Changing an antibody against ArlR, one variant at a time

The target is the DNA-binding response regulator ArlR from Bacillales: GSKDIIDVNGITIDKNAFKVTVNGAEIELTKTEYDLLYLLAENKNHVMQREQILNHVWGYNSEVETNVVDVYIRYLRNKLKPYDRDKMIETVRGVGYVIR

The starting antibody Fv, numbered sequentially along each chain: VH: QVQLVQSGAEVRKPGASVTVSCKTSGYTITNLFLVWVRQAPGQGLEWMGVIDADEGEAYFAQKFKGRVTLTRDTSTSTVFMELSSLRSDDTAIYYCARLGKIIGSSENIYVMGFWGQGTLVTVSS VL: DIVMTQSPLSLPVTPGEAASISCRSSQSHPEDLVPDLLDWYLQKPGQSPQLLIYLLSNRFTGVPHRFSGSGSGTEFTLKISRVEAEDVGVYYCMQDLSGLTFGQGTKVEIK

Co-folded model of the target and the binder:
């Protein structure tokens, strides 16, 4: 259905195919990077706290520290940068991250 | 000219609640957050929480969860911070600050560039 | 819990003298994070805090060039190349790591 495709800032996320494309070109993401991008895109314009992101992507009782969220945001930005889409992920100081 | 104007000084007894308002004026209202920071007499700065001015959603420092409520009135561009179950060690100057994008910059980063004048809240018996 | 530790806590200076304020984070930023999550603020006597430096080394609008910021990992420095009388006040570092954490402040005063 329509919920299986998210289009944000020229990035197409296909939920059923676990596929991300920009202008027809597939962006190769790890499972964690995909889950992170999907979470932010699904919650467009809603700032996701670092702890919320950790819980949704790494699980509620994860022993992973919240700074891993910042690391994966950087990985995601690096993979989006060749397509000039890295800046769509915004840092909100004291809160977390958002896609506008 | 971004300005944040806070409500006047308050005096309360322990166990009461207090509300401090912060009215924003100026431009560049989109994607705007209001941060609350307090400063006890002779002490440093302590973050309390932040509210998304567009969505109304609030986020709190762990120390203040359950005692602080942040709300906003979009028609007046005003944010309200309510602190409940007041104790004497809540005596402080309470500041609001604008967490927003830097005007004239292409960076997608939010900074606390503009601060209110502060509101003294005194809690005494 | 994240702690930001400033040194010195009190810094008497002579006008025209250089000043250096250190800030240390109890939690490191990995090199590959958005690394510049550190700000510096000045609170002049009787005033609200004002932003001086954002994202490690960027001067905010209207901040004189005598202020500069640097650092990496857990160690950060604010330098004032030639202190002026108007620079007196308390300087705070602030880092965004699982919330906004301020240092305890460094009071700069004219001796």
């Amino acid at each position: 259905g329509s919920k299986d495709i998210i289009d944000v800032n020229g990035i197409t996320i296909d939920k059923n195919a676990f596929k991300v494309t920009v202008n027809g070109a597939e962006i190769e993401l790890t499972k964690t990077e995909y889950d992170l991008l999907y979470l932010l895109a699904e919650n467009k314009n809603h700032v996701m706290q670092r702890e919320q992101i950790l819980n949704h992507v790494w699980g509620y009782n994860s022993e992973v520290e919240t700074n891993v969220v910042d690391v994966y945001i950087r990985y995601l930005r690096n993979k989006l940068k060749p397509y000039d889409r890295d800046k769509m992920i915004e840092t909100v100081r004291g809160v977390g991250y958002v896609i506008r | 000219q971004v300005q944040l104007v806070q409500s006047g000084a308050e005096v309360r007894k322990p166990g009461a609640s207090v509300t401090v308002s912060c009215k924003t004026s100026g431009y560049t209202i989109t994607n705007l957050f209001l941060v609350w920071v307090r400063q006890a007499p002779g002490q440093g700065l302590e973050w309390m929480g932040v509210i998304d001015a567009d969505e109304g959603e609030a986020y709190f420092a762990q120390k203040f969860k359950g005692r602080v409520t942040l709300t906003r009135d979009t028609s007046t561009s005003t944010v309200f911070m309510e602190l409940s179950s007041l104790r004497s060690d809540d005596t402080a100057i309470y500041y609001c600050a604008r967490l927003g994008k830097i005007i004239g910059s292409s960076e997608n980063i939010y900074v606390m560039g503009f601060w209110g004048q502060g509101t003294l809240v005194t809690v005494s018996s | 819990d994240i702690v930001m530790t400033q040194s010195p806590l009190s810094l008497p200076v002579t006008p025209g003298e250089a000043a250096s304020i250190s800030c240390r984070s109890s939690q490191s930023h990995p090199e590959d994070l958005v690394p510049d999550l550190l700000d510096w603020y000045l609170q002049k006597p009787g005033q609200s805090p004002q932003l001086l430096i954002y994202l490690l080394s960027n001067r905010f609008t209207g901040v004189p060039h005598r202020f500069s910021g640097s650092g990496s990992g857990t160690e950060f420095t604010l330098k004032i190349s030639r202190v002026e009388a108007e620079d007196v006040g308390v300087y705070y570092c602030m880092q965004d790591l699982s919330g906004l954490t301020f240092g305890q402040g460094t009071k700069v005063e004219i001796k």

Every structure and effect described here is a computer prediction, not a measurement.

1. What does VL D39Y do? In the starting design, our first incumbent, this CDR-L1 aspartate forms a salt bridge with target R93. Prediction: a large loss. The variant cannot be placed on the target with confidence. Tyrosine removes the negative charge and adds a bulky ring, and either could spoil the site that receives the arginine.

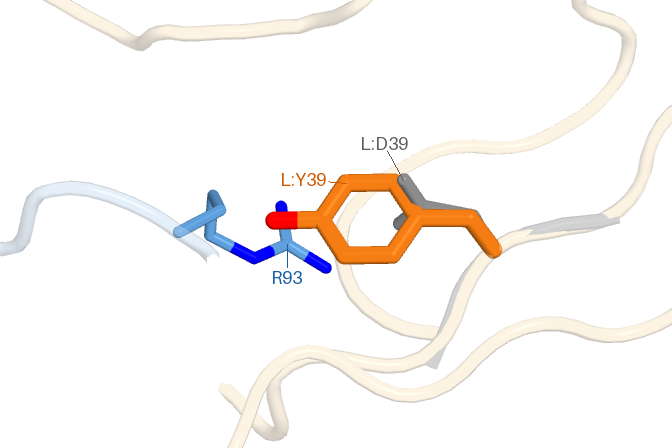
VL D39Y beside target R93, with the variant overlaid on the incumbent's pose; close-ups show the old side chain in gray, the new one in orange and target residues in blue. In every panel, a dashed line is a polar contact in that particular model; the text follows the consensus of the predictions, so the two can differ.

2. What about VH L99A together with VL D96H? VH L99, in CDR-H3, packs against target R93. VL D96, in CDR-L3, also lies against R93, while forming a salt bridge with target R50 and a hydrogen bond to the target G94 backbone. Prediction: affinity is far lower. No reliable binding arrangement emerges. Losing an acid between two arginines is a plausible cause, but the smaller side chain at VH 99 may share the blame.

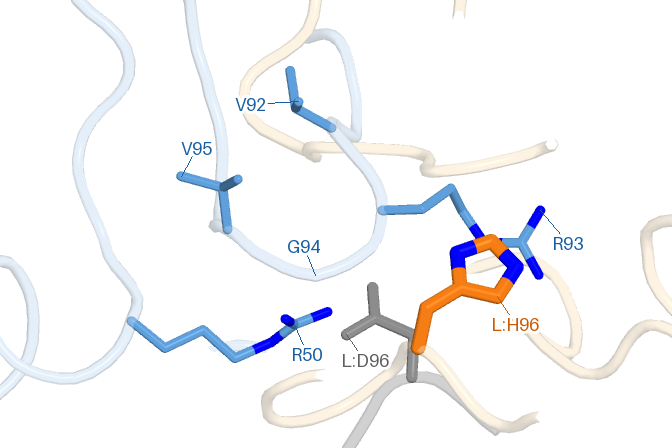
VL D96H overlaid on the incumbent's pose, with target R50, V92, R93, G94 and V95.

3. How does VH K101N fare? This CDR-H3 lysine rests against E90, on a target strand, and forms a salt bridge with it. Prediction: another large loss. The variant's position on the target becomes uncertain. Asparagine is shorter and neutral, so it probably offers neither the reach nor the charge that suits E90 in this design.

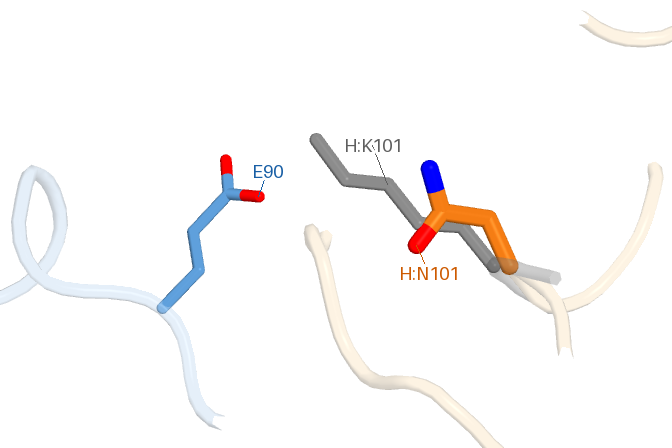
VH K101N and target E90.

4. And VL D39E? This returns to the aspartate paired with target R93, keeping the charge while adding one methylene group. Prediction: affinity is lower. Glutamate still makes the salt bridge, and the VH S106 backbone gains a hydrogen bond to target K87, but VH I109 loses its packing on target T91. With tyrosine also disfavored, the site seems to suit a short acid, and the extra length may nudge its neighbors.

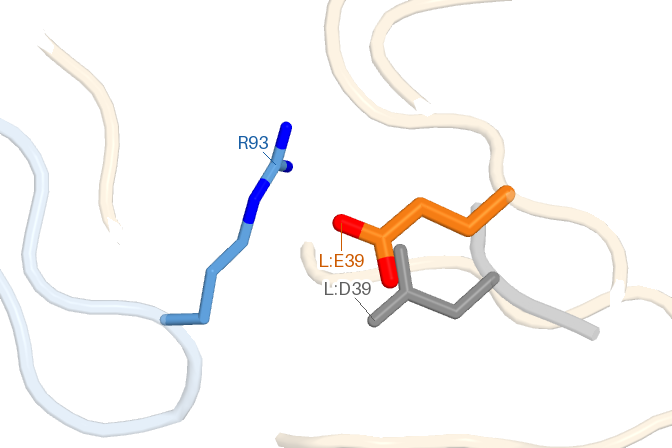
VL D39E and target R93.

5. Does VH N31D matter? The asparagine, in CDR-H1, only grazes target R100. Prediction: essentially no change, so the incumbent stays. Aspartate makes no lasting contact with the target. An acid near an arginine looks attractive, but this one is probably too peripheral to form a stable pair.

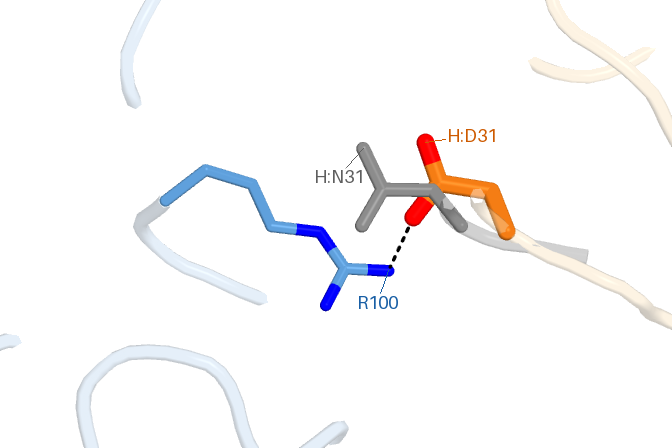
VH N31D and target R100.

6. What happens with VL D32E? This CDR-L1 aspartate lies against R74, on a target helix, and hydrogen bonds to it through its own backbone. Prediction: a gain, and the variant becomes the incumbent. Glutamate keeps those contacts and also packs and hydrogen bonds with target Y75, so the added reach seems useful here. Elsewhere, VH E107 gains a salt bridge with target R77 and the VH G104 backbone bonds to target K87, while VH L99 and VL L100 slip off target R93.

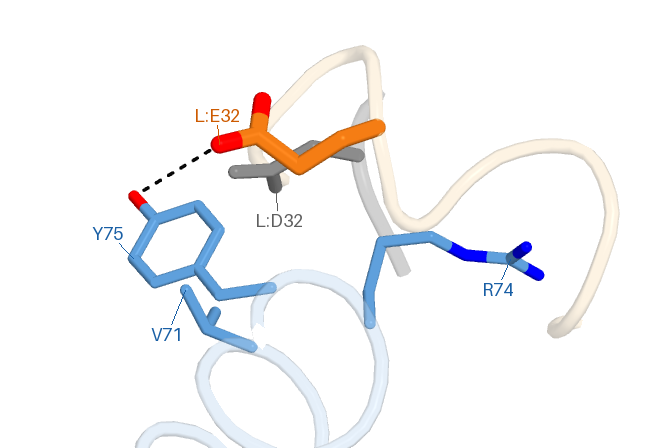
VL D32E with target V71, R74 and Y75.

7. What do VH N108I and VL L33I do together? In the incumbent, VH N108 of CDR-H3 hydrogen bonds to target E90 and the target K87 backbone, packs on E90, and pairs backbone to backbone with target T91. VL L33, in CDR-L1, sits against target D70 and V71. Prediction: affinity is far higher, and both changes are carried forward. VH I108 keeps the backbone pairing and trades its side-chain hydrogen bonds for packing on K87 and E90. VL I33 extends its contacts to target N67 and R74, and VL H29 gains a hydrogen bond to N67. Better nonpolar fit may be responsible, though neither change can be credited alone. The VH K101 salt bridge with E90 disappears, so that pairing is apparently dispensable in this setting.

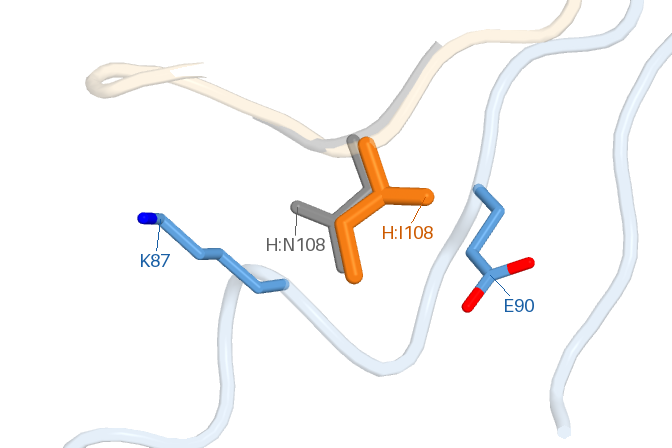
VH N108I with target K87 and E90.

8. What follows from VL Q27N? This CDR-L1 glutamine brushes T66 and N67 in a target loop. Prediction: a large loss. The shorter amide hydrogen bonds to target N67, but VL H29 loses its own bond to that residue. VL P30 also leaves target V71, and VH E107 loses a salt bridge with target R74. CDR-L1 may have shifted, although these contacts alone are a weak explanation for so large a drop.

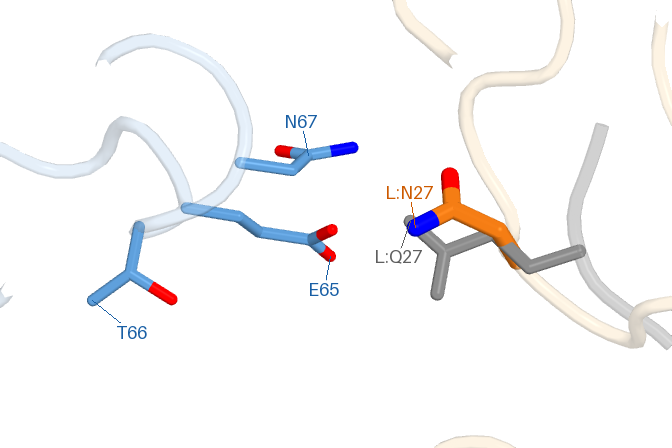
VL Q27N with target E65, T66 and N67.

9. How about VH Y59L? The CDR-H2 tyrosine packs against target Q49 and V95. Prediction: affinity is about level, and the incumbent remains. Leucine makes only glancing contact with those residues and target G94. New hydrogen bonds from VH E57 to target Q49 and Q52 may compensate, as may packing of VL V34 on target D70. The contacts lost with VL Q27N vanish here too, a warning against reading too much into them.

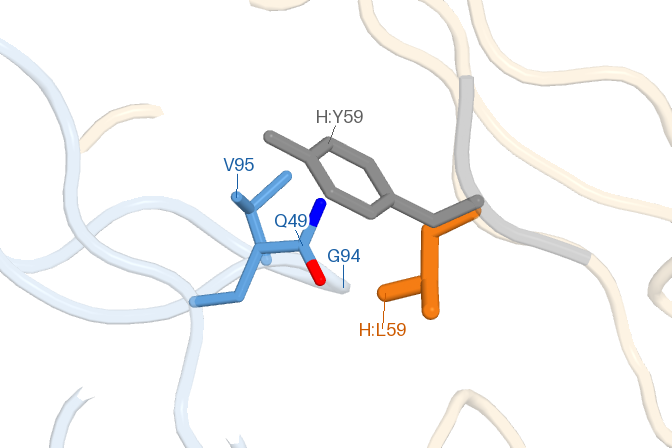
VH Y59L with target Q49, G94 and V95.

10. What is the effect of VH F33N? This CDR-H1 phenylalanine covers target V47 and V95. Prediction: the loss is large. Asparagine has no persistent contact with the target, and new interactions elsewhere, including a restored salt bridge from VH K101 to target E90, do not make up the difference. The valines form a hydrophobic patch that a small polar side chain probably cannot cover.

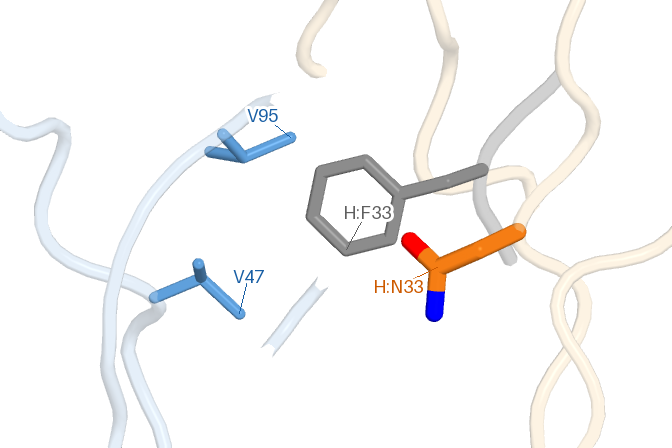
VH F33N with target V47 and V95.

11. What about VH I109V? The isoleucine, in CDR-H3, lies against target T91 and R93, and valine is one carbon smaller. Prediction: affinity is much lower. Valine still touches T91 but no longer reaches R93. The missing carbon likely helps hold the arginine in place, which would explain why such a conservative change costs so much.

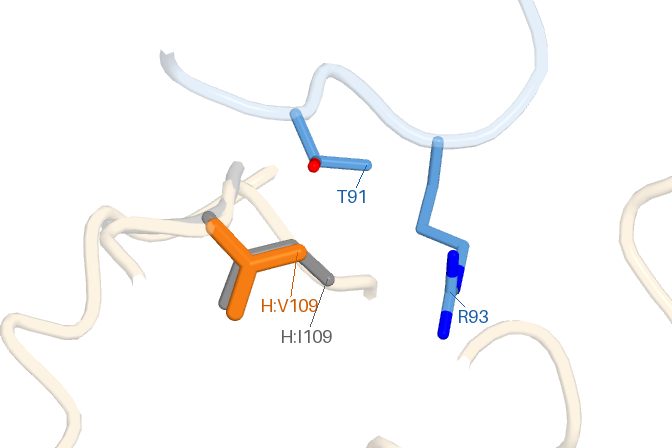
VH I109V with target T91 and R93.

12. Does VH I29F make a difference? This CDR-H1 isoleucine has no regular contact with the target. Prediction: a loss. Phenylalanine also stays clear of the target, while VH W47 gains packing on target G94 and VL L97 on target D70. The contacts do not explain the result, though the larger ring might alter the loop's shape from within.

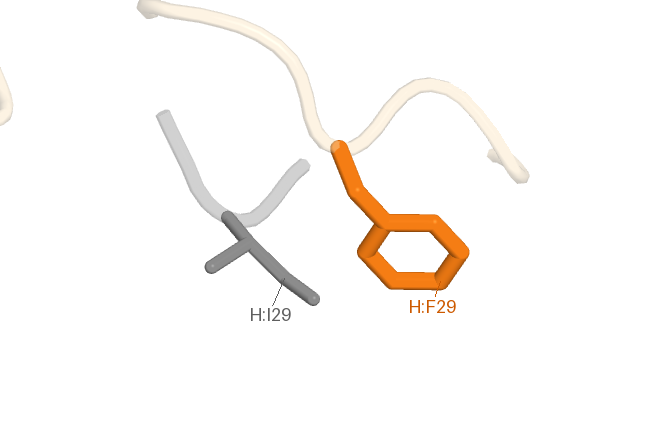
VH I29F with the incumbent overlaid on the variant's pose and no target residue near enough to draw.

13. How do VH Y110H and VL L37V fare as a pair? VH Y110, in CDR-H3, hydrogen bonds to target E90, packs on E90 and V92, and makes backbone bonds with target T91 and R93. VL L37, in CDR-L1, rests on target D70. Prediction: affinity is lower. Histidine keeps the hydrogen bonds and the V92 contact but no longer packs on E90. Valine leaves D70 and only skims R93. Both side chains are smaller, and lost packing at either could account for the drop.

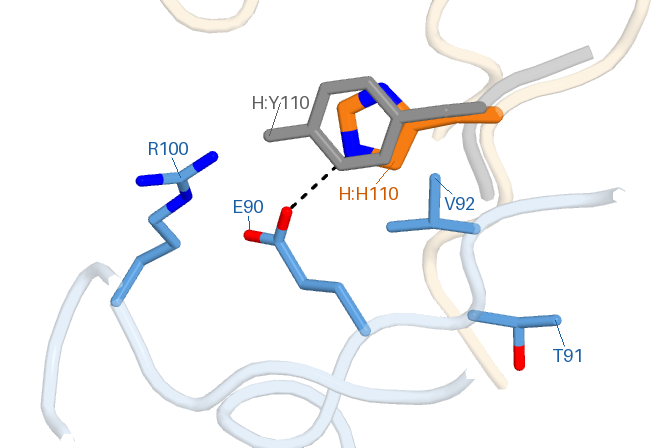
VH Y110H with target E90, T91, V92 and R100.

14. What does VL L38R do? This CDR-L1 leucine makes only faint contact with target R93. Prediction: a large loss. The new arginine is just as loosely engaged, and VH E107 loses its salt bridge with target R74 while some packing appears elsewhere. Direct contacts say little here. A positive charge near R93 may be unfavorable, or the leucine may support the loop.

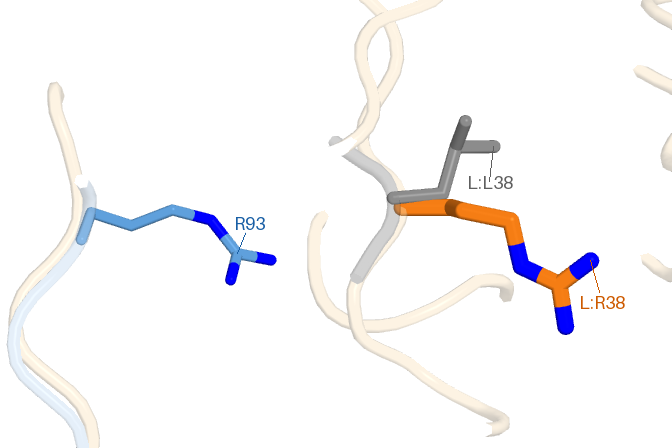
VL L38R and target R93.

15. What about VH Y110Q on its own? The tyrosine again starts with its hydrogen bond to target E90, its packing on E90 and V92, and its backbone bonds to the target. Prediction: affinity falls a long way. Glutamine retains the backbone bonds and the V92 contact but loses E90 altogether. VH E107 also loses a hydrogen bond to target T91, although VH K101 pairs with E90 again. Together with the histidine variant, this suggests that the position favors a ring able to both cover E90 and bond to it.

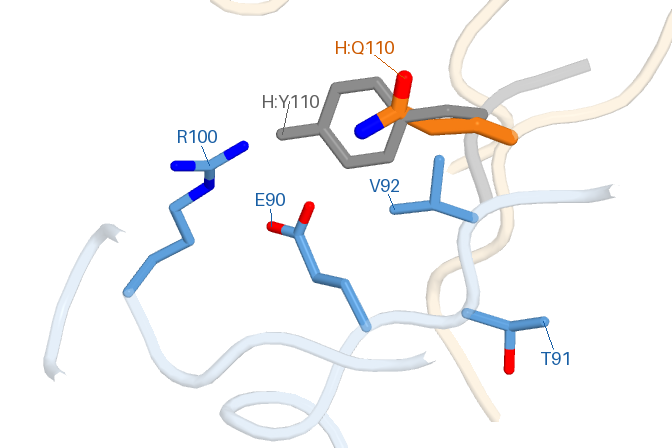
VH Y110Q with target E90, T91, V92 and R100.

16. What happens with VH E107Q? This CDR-H3 glutamate forms salt bridges with target R74 and R77, packs on R77 and hydrogen bonds to target T91. Prediction: a gain, making this variant the incumbent. Glutamine gives up the salt bridges but still packs on R77 and hydrogen bonds to both R77 and T91. VL Q27 also gains a hydrogen bond to target T66. A neutral amide may be cheaper to remove from water than a charged group, while preserving much of the fit.

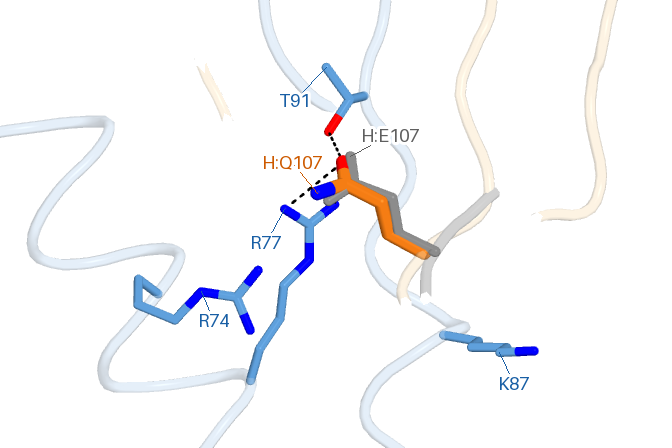
VH E107Q with target R74, R77, K87 and T91.

17. And VH I108R combined with VL D36R? VH I108 packs on target K87 and E90, with its backbone bonded to target T91. VL D36, in CDR-L1, forms a salt bridge with target R74 and a backbone hydrogen bond to target R93. Prediction: the pair brings a large loss. The variant has no dependable placement on the target. Both changes put positive charge near basic target residues, so repulsion is a likely cause, but their effects cannot be separated.

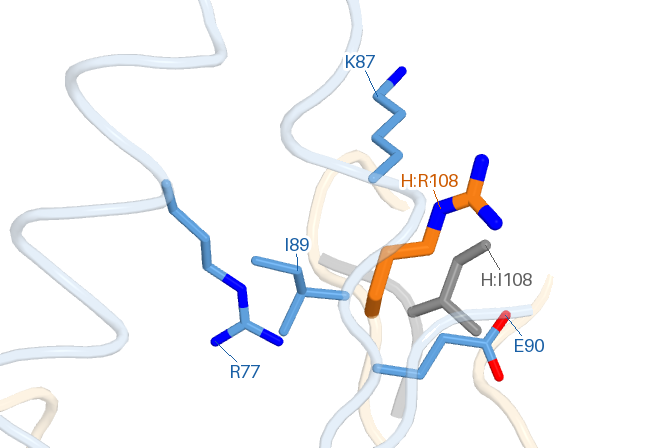
VH I108R with target R77, K87, I89 and E90.

18. How does VL I33F fare? The isoleucine nestles among target N67, D70, V71 and R74. Prediction: affinity is lower. Phenylalanine keeps V71 and reaches target Y75 but gives up the others. VL P30 loses its packing on V71 and VL E32 its packing on R74, despite new contacts between VL L37 and target R93. The ring seems too bulky for the spot that isoleucine fills.

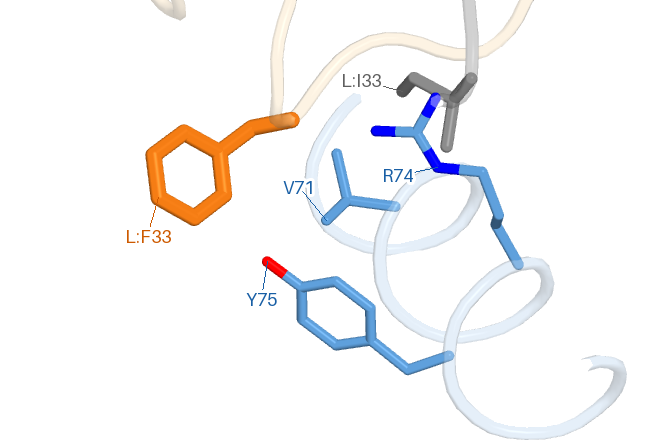
VL I33F with target V71, R74 and Y75, the incumbent overlaid on the variant's pose.

The best design overall is variant 16, which carries VH E107Q, VH N108I, VL D32E and VL L33I. Its modelled interface is confident, and its predicted affinity is far higher than that of the starting design.

Its sequence is: VH: QVQLVQSGAEVRKPGASVTVSCKTSGYTITNLFLVWVRQAPGQGLEWMGVIDADEGEAYFAQKFKGRVTLTRDTSTSTVFMELSSLRSDDTAIYYCARLGKIIGSSQIIYVMGFWGQGTLVTVSS VL: DIVMTQSPLSLPVTPGEAASISCRSSQSHPEEIVPDLLDWYLQKPGQSPQLLIYLLSNRFTGVPHRFSGSGSGTEFTLKISRVEAEDVGVYYCMQDLSGLTFGQGTKVEIK

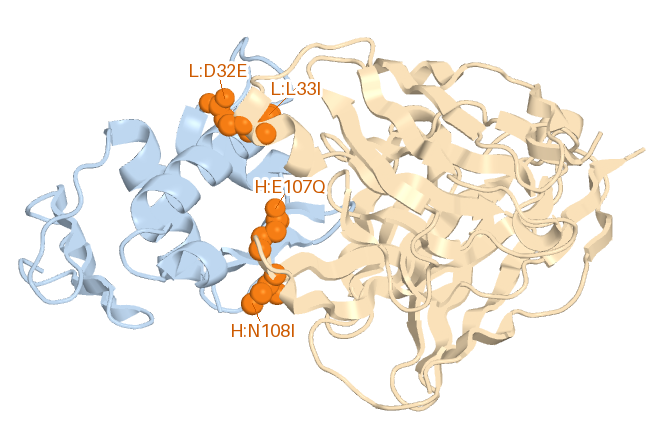
The final complex, with the target in pale blue, the binder in pale orange and side chains that differ from the start as orange spheres.

What does ArlR want from a binder? The predictions favor a CDR-H3 that pairs its backbone with the target around T91 and R93. Along it, they favor a neutral amide at VH 107, isoleucine at VH 109 and tyrosine at VH 110, with lysine retained at VH 101. Isoleucines at VH 108 and VL 33 are favored as a pair, the first lying across target K87 and E90 and the second against the helix bearing target D70, V71 and R74.

Target R93 appears to be the hub, met by a short acid at VL 39 and by VL D96, which also pairs with target R50. VL D36 supplies an acid for target R74, with glutamate preferred over aspartate at nearby VL 32. The target's V47, V92 and V95 patch suits a large hydrophobic side chain such as VH F33, while VH 31 and VH 59 tolerate the changes tried.

The predictions argue against adding arginines near this basic surface, shortening VH I109 or VL Q27, and putting bulky rings at VL 33, VL 39 or VH 29. They also suggest that fit can matter more than charge pairing, since a salt bridge is not always better than a neutral side chain in the same place.